# Fitting an antibody to a charged protein surface

A surface that mixes opposite charges with nonpolar patches poses a difficult chemical problem. A binder must displace water from the greasy parts while giving each charge it buries a suitable partner. Here the surface is a largely β-stranded face of Selection and upkeep of intraepithelial T-cells protein 9-like, from Marmotini, and the binder is an antibody Fv. All structures and binding changes come from computational prediction, not from measurement.

Target sequence: MEILTSAIGTDIQISVQVSDTEGLLVECDSGGWFPQAEMTWRDSSGNTIPHSSKYYSQDGTGLLHLKMSVLLKNSTHGPVTCCFYNPATGQEKRAGIVIS

Starting antibody: VH: EVQLVESGGGLVKPGGSLRLSCAASGYDFDYYDMHWVRQAPGKGLEWIGYILPYFGNTHYNEKFKTRFTISVDKAKNSAYLQMNSLRAEDTAVYYCTRDLGTHPVFLYWGQGTLVTVSS VL: DIQMTQSPSSLSASVGDRVTITCRASEDISNELAWYQQKPGKVPKLLIYDASKLQTGVPSRFSGTGSGTDYTLTISSLQPEDVATYFCQQYLKSPWTFGQGTKLEIK

Backbone model:
Amino acid sequence: MEILTSAIGTDIQISVQVSDTEGLLVECDSGGWFPQAEMTWRDSSGNTIPHSSKYYSQDGTGLLHLKMSVLLKNSTHGPVTCCFYNPATGQEKRAGIVIS
Amino acid sequence: EVQLVESGGGLVKPGGSLRLSCAASGYDFDYYDMHWVRQAPGKGLEWIGYILPYFGNTHYNEKFKTRFTISVDKAKNSAYLQMNSLRAEDTAVYYCTRDLGTHPVFLYWGQGTLVTVSS
Amino acid sequence: DIQMTQSPSSLSASVGDRVTITCRASEDISNELAWYQQKPGKVPKLLIYDASKLQTGVPSRFSGTGSGTDYTLTISSLQPEDVATYFCQQYLKSPWTFGQGTKLEIK
């Protein structure tokens, strides 16, 4: 049995797709986490944005790859940010993009 | 580790101006919101606003928006609070604080700097 | 703005007592609530977020419960070092707002 201590996640990647519903589907992903990190998107006012999808998978070493997407409507303006936080270790990563 | 150090507090007359500074270290300054929060003597906490240094965007409590301005110097890993038209009710300890990132809750705090507004 | 009202304003308790402090929001805040401890002469320290999640390094005698508009911080067995003022904070809607504080003393 392999016991993993907490690990720092990889850099965050953000991808953007035009959604069929006239918005942007924005996805934030990061790997190498253990245990599972909290993931959030926040708008330019600092409010949490409800996610469209959220999923994770475990690799062969037991580390987690985490992804979360949000659907941003035309009314969304300014920076939106994605954050991963490991409450067990206090480790964190954050990235963002500007919607104009 | 993460350290925040405020400076620039002092005594100022009503109607005056003062600029507070917050020097940050121990984390990637550009990527995390920097907030200003104040605490009047014997009273609770009051959120002023924040800046995200990477994009330079700010968001303010409407109560302060016309008199207070938040800015950064990314090269110095520093944030600033410019306070204008000060009143006696602005007397407080002013903190810079960094939130958790995932939640707008305040994890790292500076030691605070006292601003006293009196004649 | 969402107003946060704490009760009681102050209380005294003995070491080992179970202590509860409440916080009421002026509207449903959907568990977007944090608790802070501020010891005399010190800066605030985050204890709990999301109403019930214990921040790293906070002793397990602290816990949070509640939902909707009503939230409670509990100290299961009061220790001398818990002398402080405690604040709640909502973060459902900007501006972020705090309760007025509850001062806790040891008898």

Numbering is sequential along each chain. At the outset, heavy-chain Asp33 forms salt bridges with target Arg42 and Arg94, and Asp99 also pairs with Arg42. Heavy-chain Arg98 meets target Glu92, while light-chain Lys53 meets target Glu38. This antibody is the first lead, and each design is built on, and compared with, the current lead.

## Design 1: heavy-chain H103R + V105N + F106L

The H103R + V105N + F106L variant looks, in the prediction, like a far worse binder than the current lead. In CDR-H3, His103 only grazes target Glu38 and Arg42, and Val105 and Phe106 make no lasting target contact. The variant cannot be placed reliably on the target. The latter two residues may support the loop's shape, but no substitution is tested separately.

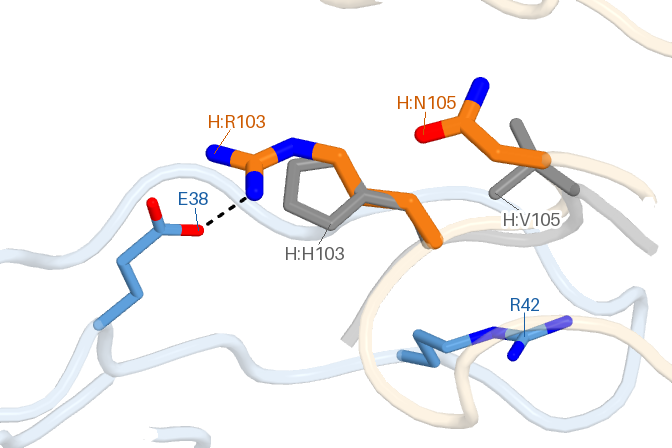
Heavy-chain H103R and V105N near target Glu38 and Arg42, with old side chains gray, new ones orange and target residues blue. In every panel, a dashed line is a polar contact in that particular model; a bond that most other predictions lack is treated as absent in the text.

## Design 2: heavy-chain Y31I

Y31I improves predicted affinity for the target. Tyr31, in CDR-H1, scarcely reaches target Arg94, whereas Ile31 packs against Ile8 and Arg94 and makes a backbone hydrogen bond to the arginine. A compact, branched side chain plausibly lets the loop settle closer, outweighing the loss of heavy-chain Thr102 packing against target Glu38. This design becomes the current lead.

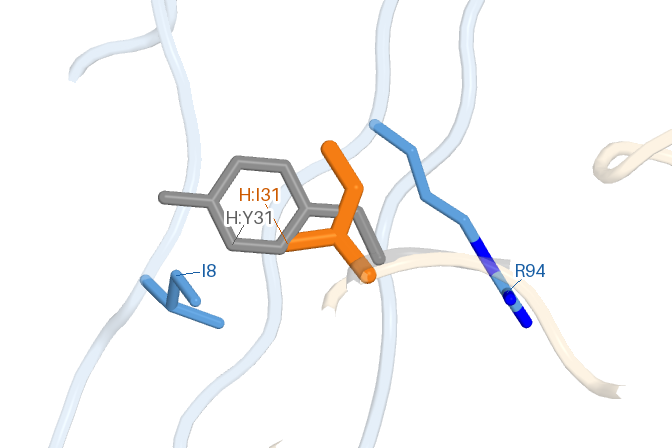
Heavy-chain Y31I beside target Ile8 and Arg94.

## Design 3: heavy-chain T58I + G101L + H103R

With T58I + G101L + H103R, the modelled hold on the target tightens. Leu101 keeps glycine's backbone hydrogen bond to target Arg42 and adds packing against Cys83, Glu92 and Arg94, whose long charged side chains have nonpolar stems. Arg103 forms a salt bridge with target Glu38. Position 58, in CDR-H2, stays out of steady contact.

Elsewhere, heavy-chain Tyr32 gains a hydrogen bond to target Glu92, and Tyr54 gains one to the backbone of target Ala7. Heavy-chain Leu52 now lies against target Arg94, while Ile31 and Tyr32 lose their packing there. The CDR-H3 contacts offer a likely explanation, although the credit cannot be divided. Arg103 is evidently acceptable in this setting, despite design 1. All three substitutions enter the current lead.

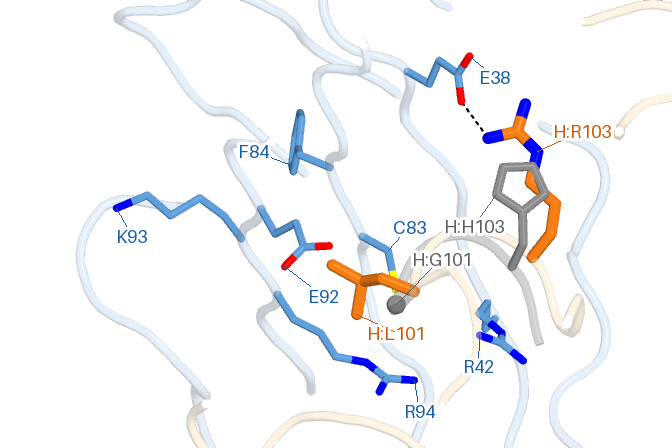
Heavy-chain G101L and H103R among target Glu38, Arg42, Cys83, Glu92 and Arg94.

## Design 4: heavy-chain Y54I + L100F

Evaluating Y54I + L100F suggests poorer binding to the target. Ile54, lacking a hydroxyl, gives up the hydrogen bond to target Ala7; it also leaves Ile8 and merely brushes Ser6. Phe100 makes a backbone hydrogen bond to target Arg42 but loses leucine's packing against Tyr85. Light-chain Thr56 also loses its hydrogen bond to target Pro87. Either substitution could be responsible, and neither is kept.

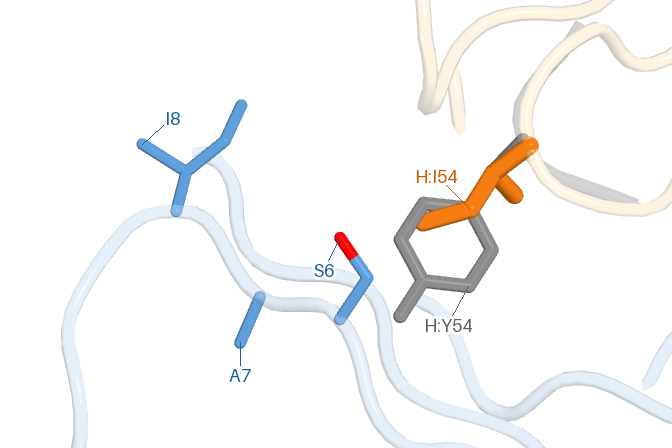
Heavy-chain Y54I next to target Ser6, Ala7 and Ile8.

## Design 5: heavy-chain Y32D + F55K

The Y32D + F55K form is predicted to grip the target far less tightly, and no dependable pose emerges. Asp32 would replace a hydrogen-bond partner of target Glu92 with a like charge. Lys55 would put a charge where phenylalanine covers a mostly nonpolar patch of target Ser6, Ile8, Pro79, Gly96 and Val98. Both are plausible penalties, and the lead stands.

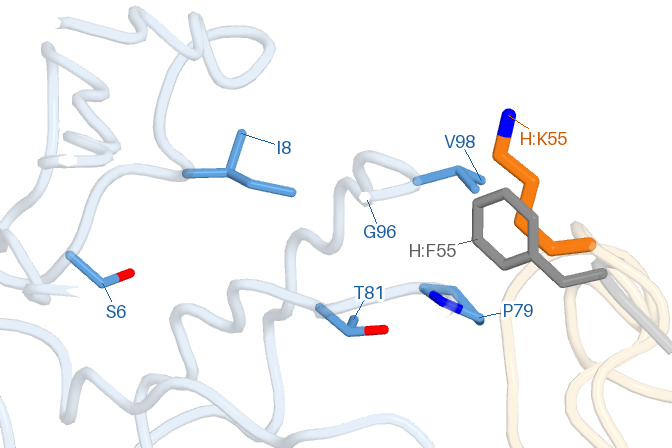
Heavy-chain F55K by target Ser6, Ile8, Pro79, Gly96 and Val98.

## Design 6: heavy-chain D30N

In the model, the D30N variant looks like neither a better nor a worse binder than the current lead. Neither aspartate nor asparagine at this CDR-H1 position stays in touch with the target, which probably explains why removing the charge matters little. Asp30 is retained.

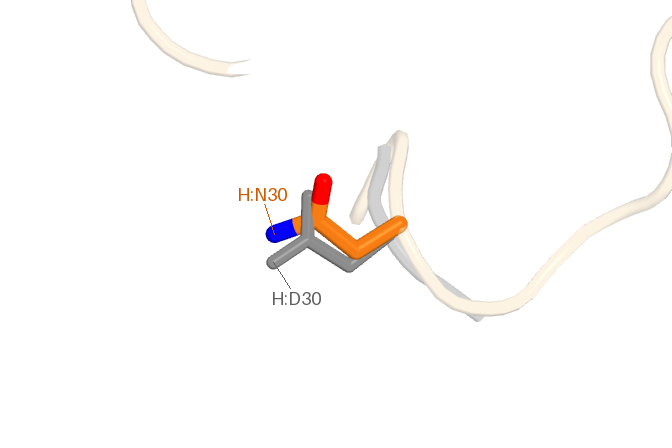
Heavy-chain D30N, with no target residue close enough to be drawn.

## Design 7: heavy-chain I31W + L52N

I31W + L52N greatly weakens predicted affinity. Trp31 preserves the backbone hydrogen bond to target Arg94 and spreads across Ser6, Ala7 and Ile8, but polar Asn52 hardly touches the arginine that leucine packs against. Heavy-chain Tyr54 also loses its hydrogen bond to target Ala7. The bulky indole may displace its neighbours, or Leu52 may be missed. The pair is discarded.

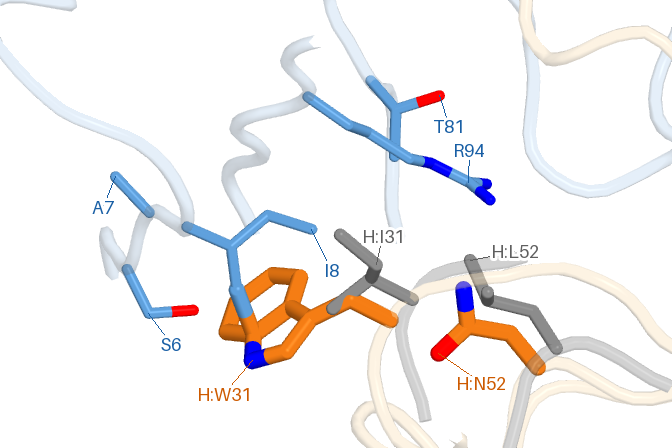
Heavy-chain I31W and L52N near target Ser6, Ala7, Ile8 and Arg94.

## Design 8: heavy-chain L101K

With L101K, the computed hold on the target loosens sharply, leaving no trustworthy pose. Leu101 rests against target Cys83, Glu92 and Arg94, with its backbone bonded to Arg42. Although lysine might pair with the glutamate, it would probably bury a positive charge near two arginines. This lone substitution shows how sensitive the position is, and leucine stays.

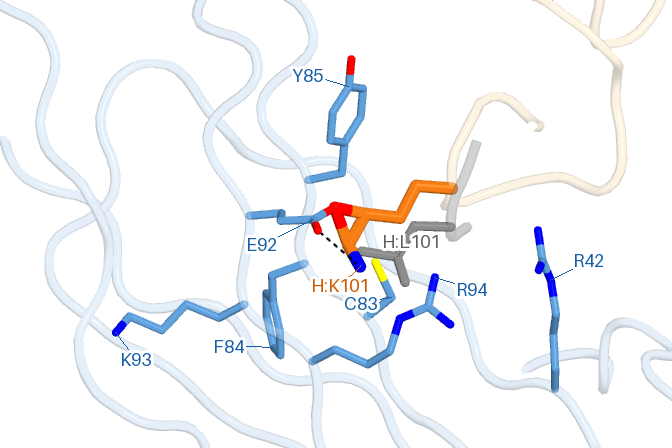
Heavy-chain L101K amid target Arg42, Cys83, Glu92 and Arg94.

## Design 9: heavy-chain F55N + P104V

Modelling F55N + P104V suggests much poorer binding, with no well-defined complex. Asparagine is too small and polar to be a likely replacement for the ring over target Pro79, Gly96 and Val98. Valine removes a proline that packs against target Arg42 and may stiffen CDR-H3. The effects cannot be separated, and the lead is unchanged.

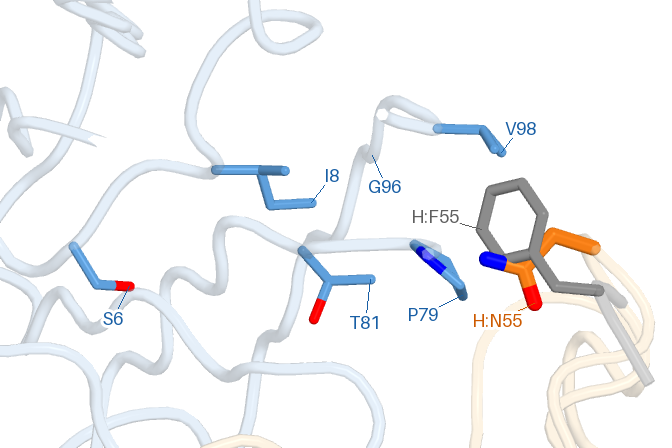
Heavy-chain F55N opposite target Ile8, Pro79, Gly96 and Val98.

## Design 10: heavy-chain L100W

The L100W form is expected to grip the target less tightly. Tryptophan packs against target Tyr85 as leucine does, but heavy-chain Arg98 loses its salt bridge to target Glu92, and light-chain Tyr49 loses its hydrogen bond to target Glu38. The larger ring seems to disturb the surrounding polar pairs, so Leu100 remains.

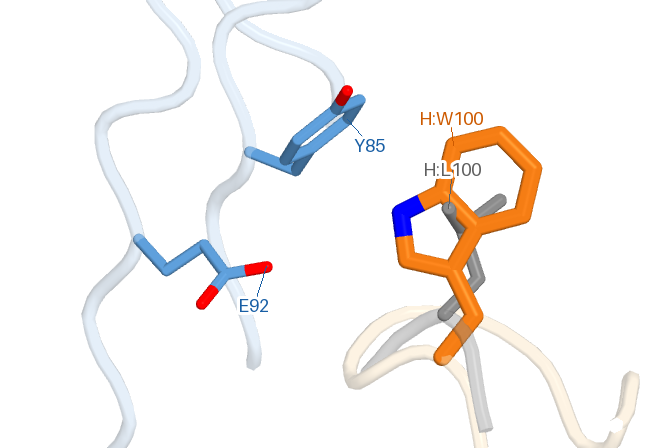
Heavy-chain L100W with target Tyr85 and Glu92.

## Design 11: heavy-chain D33Y + H59L + R103E

The D33Y + H59L + R103E variant is predicted to be a far worse binder than the current lead and has no reliable pose. Tyr33 cannot reproduce aspartate's salt bridges to target Arg42 and Arg94, and Glu103 would face the like-charged Glu38. Leu59 replaces a histidine lying against target Ser45. Lost charge pairing is the likeliest cause, though it is not isolated. None is adopted.

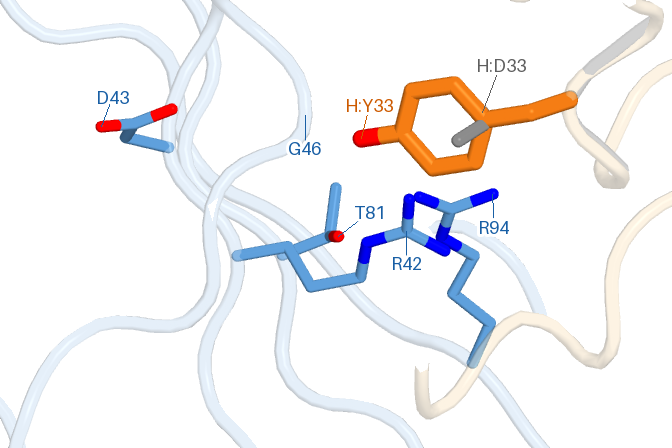
Heavy-chain D33Y, laid onto the earlier design's pose, near target Arg42 and Arg94.

## Design 12: heavy-chain H59Q + D99E + P104F

H59Q + D99E + P104F severely weakens modelled affinity, and the binding orientation becomes uncertain. Glu99 keeps the charge that pairs with target Arg42 but is one methylene longer, while Phe104 adds bulk where proline meets the same arginine. Gln59 alters the residue beside target Ser45. Crowding around Arg42 is a possible explanation, and the lead stands.

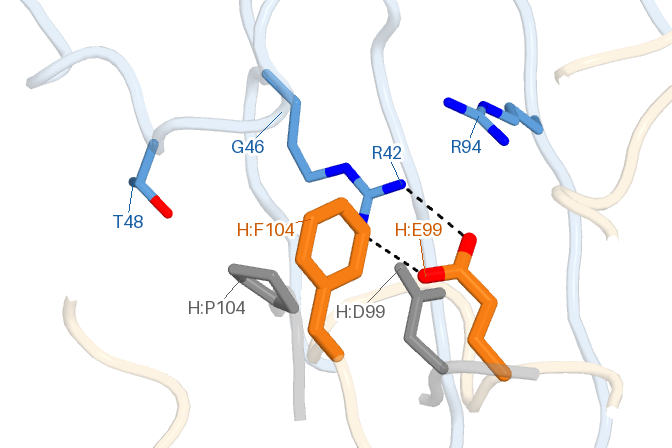
Heavy-chain P104F and D99E near target Arg42, Gly46, Thr48 and Arg94.

## Design 13: heavy-chain L100V + light-chain L92D

With L100V + L92D, the predicted hold loosens greatly, and no credible pose is found. The shorter heavy-chain valine may fail to reach target Tyr85. Light-chain Leu92, in CDR-L3, only skims target Asn47, so its contacts say little about the effect of aspartate. Both leucines stay.

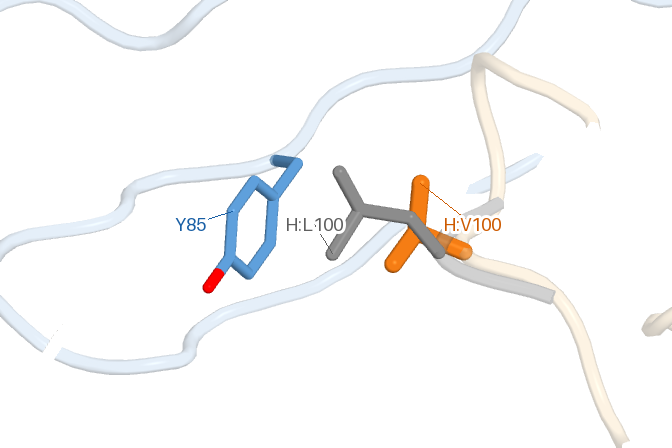
Heavy-chain L100V, laid onto the earlier design's pose, beside target Tyr85.

## Design 14: heavy-chain N57T + L101F

Computation suggests that N57T + L101F binds far more poorly. Thr57 touches target Ser44 and Pro79 but lacks asparagine's hydrogen bond to the Ser44 backbone. Phe101 keeps leucine's contacts and adds target Lys93, yet heavy-chain Leu100 and Thr102 lose their packing against target Tyr85 and Phe84, respectively. The ring may be wedging the loop out of place, though the missing hydrogen bond could also matter. The pair is set aside.

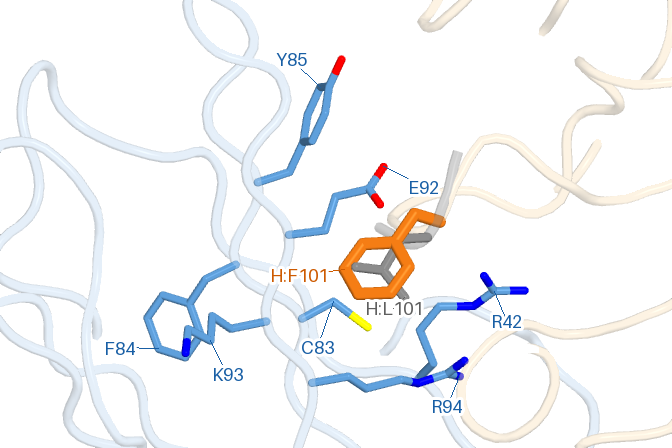
Heavy-chain L101F among target Arg42, Cys83, Glu92, Lys93 and Arg94.

## Design 15: heavy-chain H59T + light-chain Q55F

The H59T + Q55F form is predicted to grip the target more tightly. Heavy-chain Thr59 packs against target Ser45, as histidine does. Light-chain Gln55, in CDR-L2, barely reaches target Tyr85 in the current lead, and phenylalanine does no more. Meanwhile, heavy-chain Tyr54 loses its hydrogen bond to target Ala7, and both it and heavy-chain Phe55 leave Ile8. The contacts do not explain the gain. Both substitutions are carried forward.

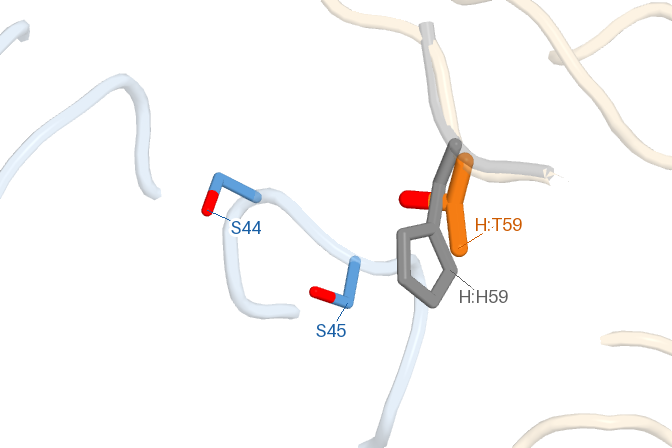
Heavy-chain H59T beside target Ser44 and Ser45.

## What the target asks of a binder

Design 15 is the best overall, combining heavy-chain Y31I + T58I + H59T + G101L + H103R with light-chain Q55F. It is predicted to bind far better than the starting antibody, with moderate confidence in its interface.

Final antibody: VH: EVQLVESGGGLVKPGGSLRLSCAASGYDFDIYDMHWVRQAPGKGLEWIGYILPYFGNITYNEKFKTRFTISVDKAKNSAYLQMNSLRAEDTAVYYCTRDLLTRPVFLYWGQGTLVTVSS VL: DIQMTQSPSSLSASVGDRVTITCRASEDISNELAWYQQKPGKVPKLLIYDASKLFTGVPSRFSGTGSGTDYTLTISSLQPEDVATYFCQQYLKSPWTFGQGTKLEIK

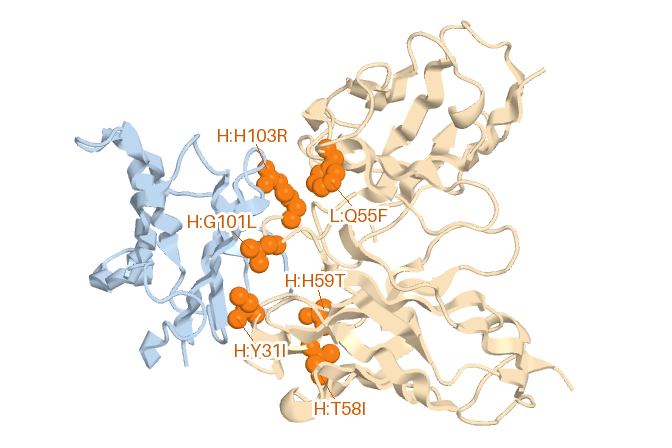
The final complex, with the target pale blue, the antibody pale orange and side chains that differ from the start shown as orange spheres.

The predictions favor complementary charges. Heavy-chain Asp33 and Asp99 answer the target's arginines, Arg42 and Arg94. Heavy-chain Arg98 and Tyr32 engage target Glu92, while heavy-chain Arg103 joins light-chain Lys53 and Tyr49 at target Glu38.

Between these pairs, the models favor aliphatic side chains of moderate size: heavy-chain Ile31 and Leu52 near target Arg94, Leu100 against Tyr85, and Leu101 against Cys83. Heavy-chain Phe55 covers the patch around target Pro79 and Val98, Pro104 rests on Arg42, and Tyr50 and Asn57 hydrogen-bond to the backbone of the target's Ser44 loop.

The clearest things to avoid are lysine at heavy-chain 101 and tryptophan at 100, each unfavorable alone. Combined substitutions also caution, less directly, against polar residues at heavy-chain 55, bulky rings at 31, 101 and 104, and acids facing the target's glutamates. A larger side chain may add contacts of its own while costing its neighbours theirs.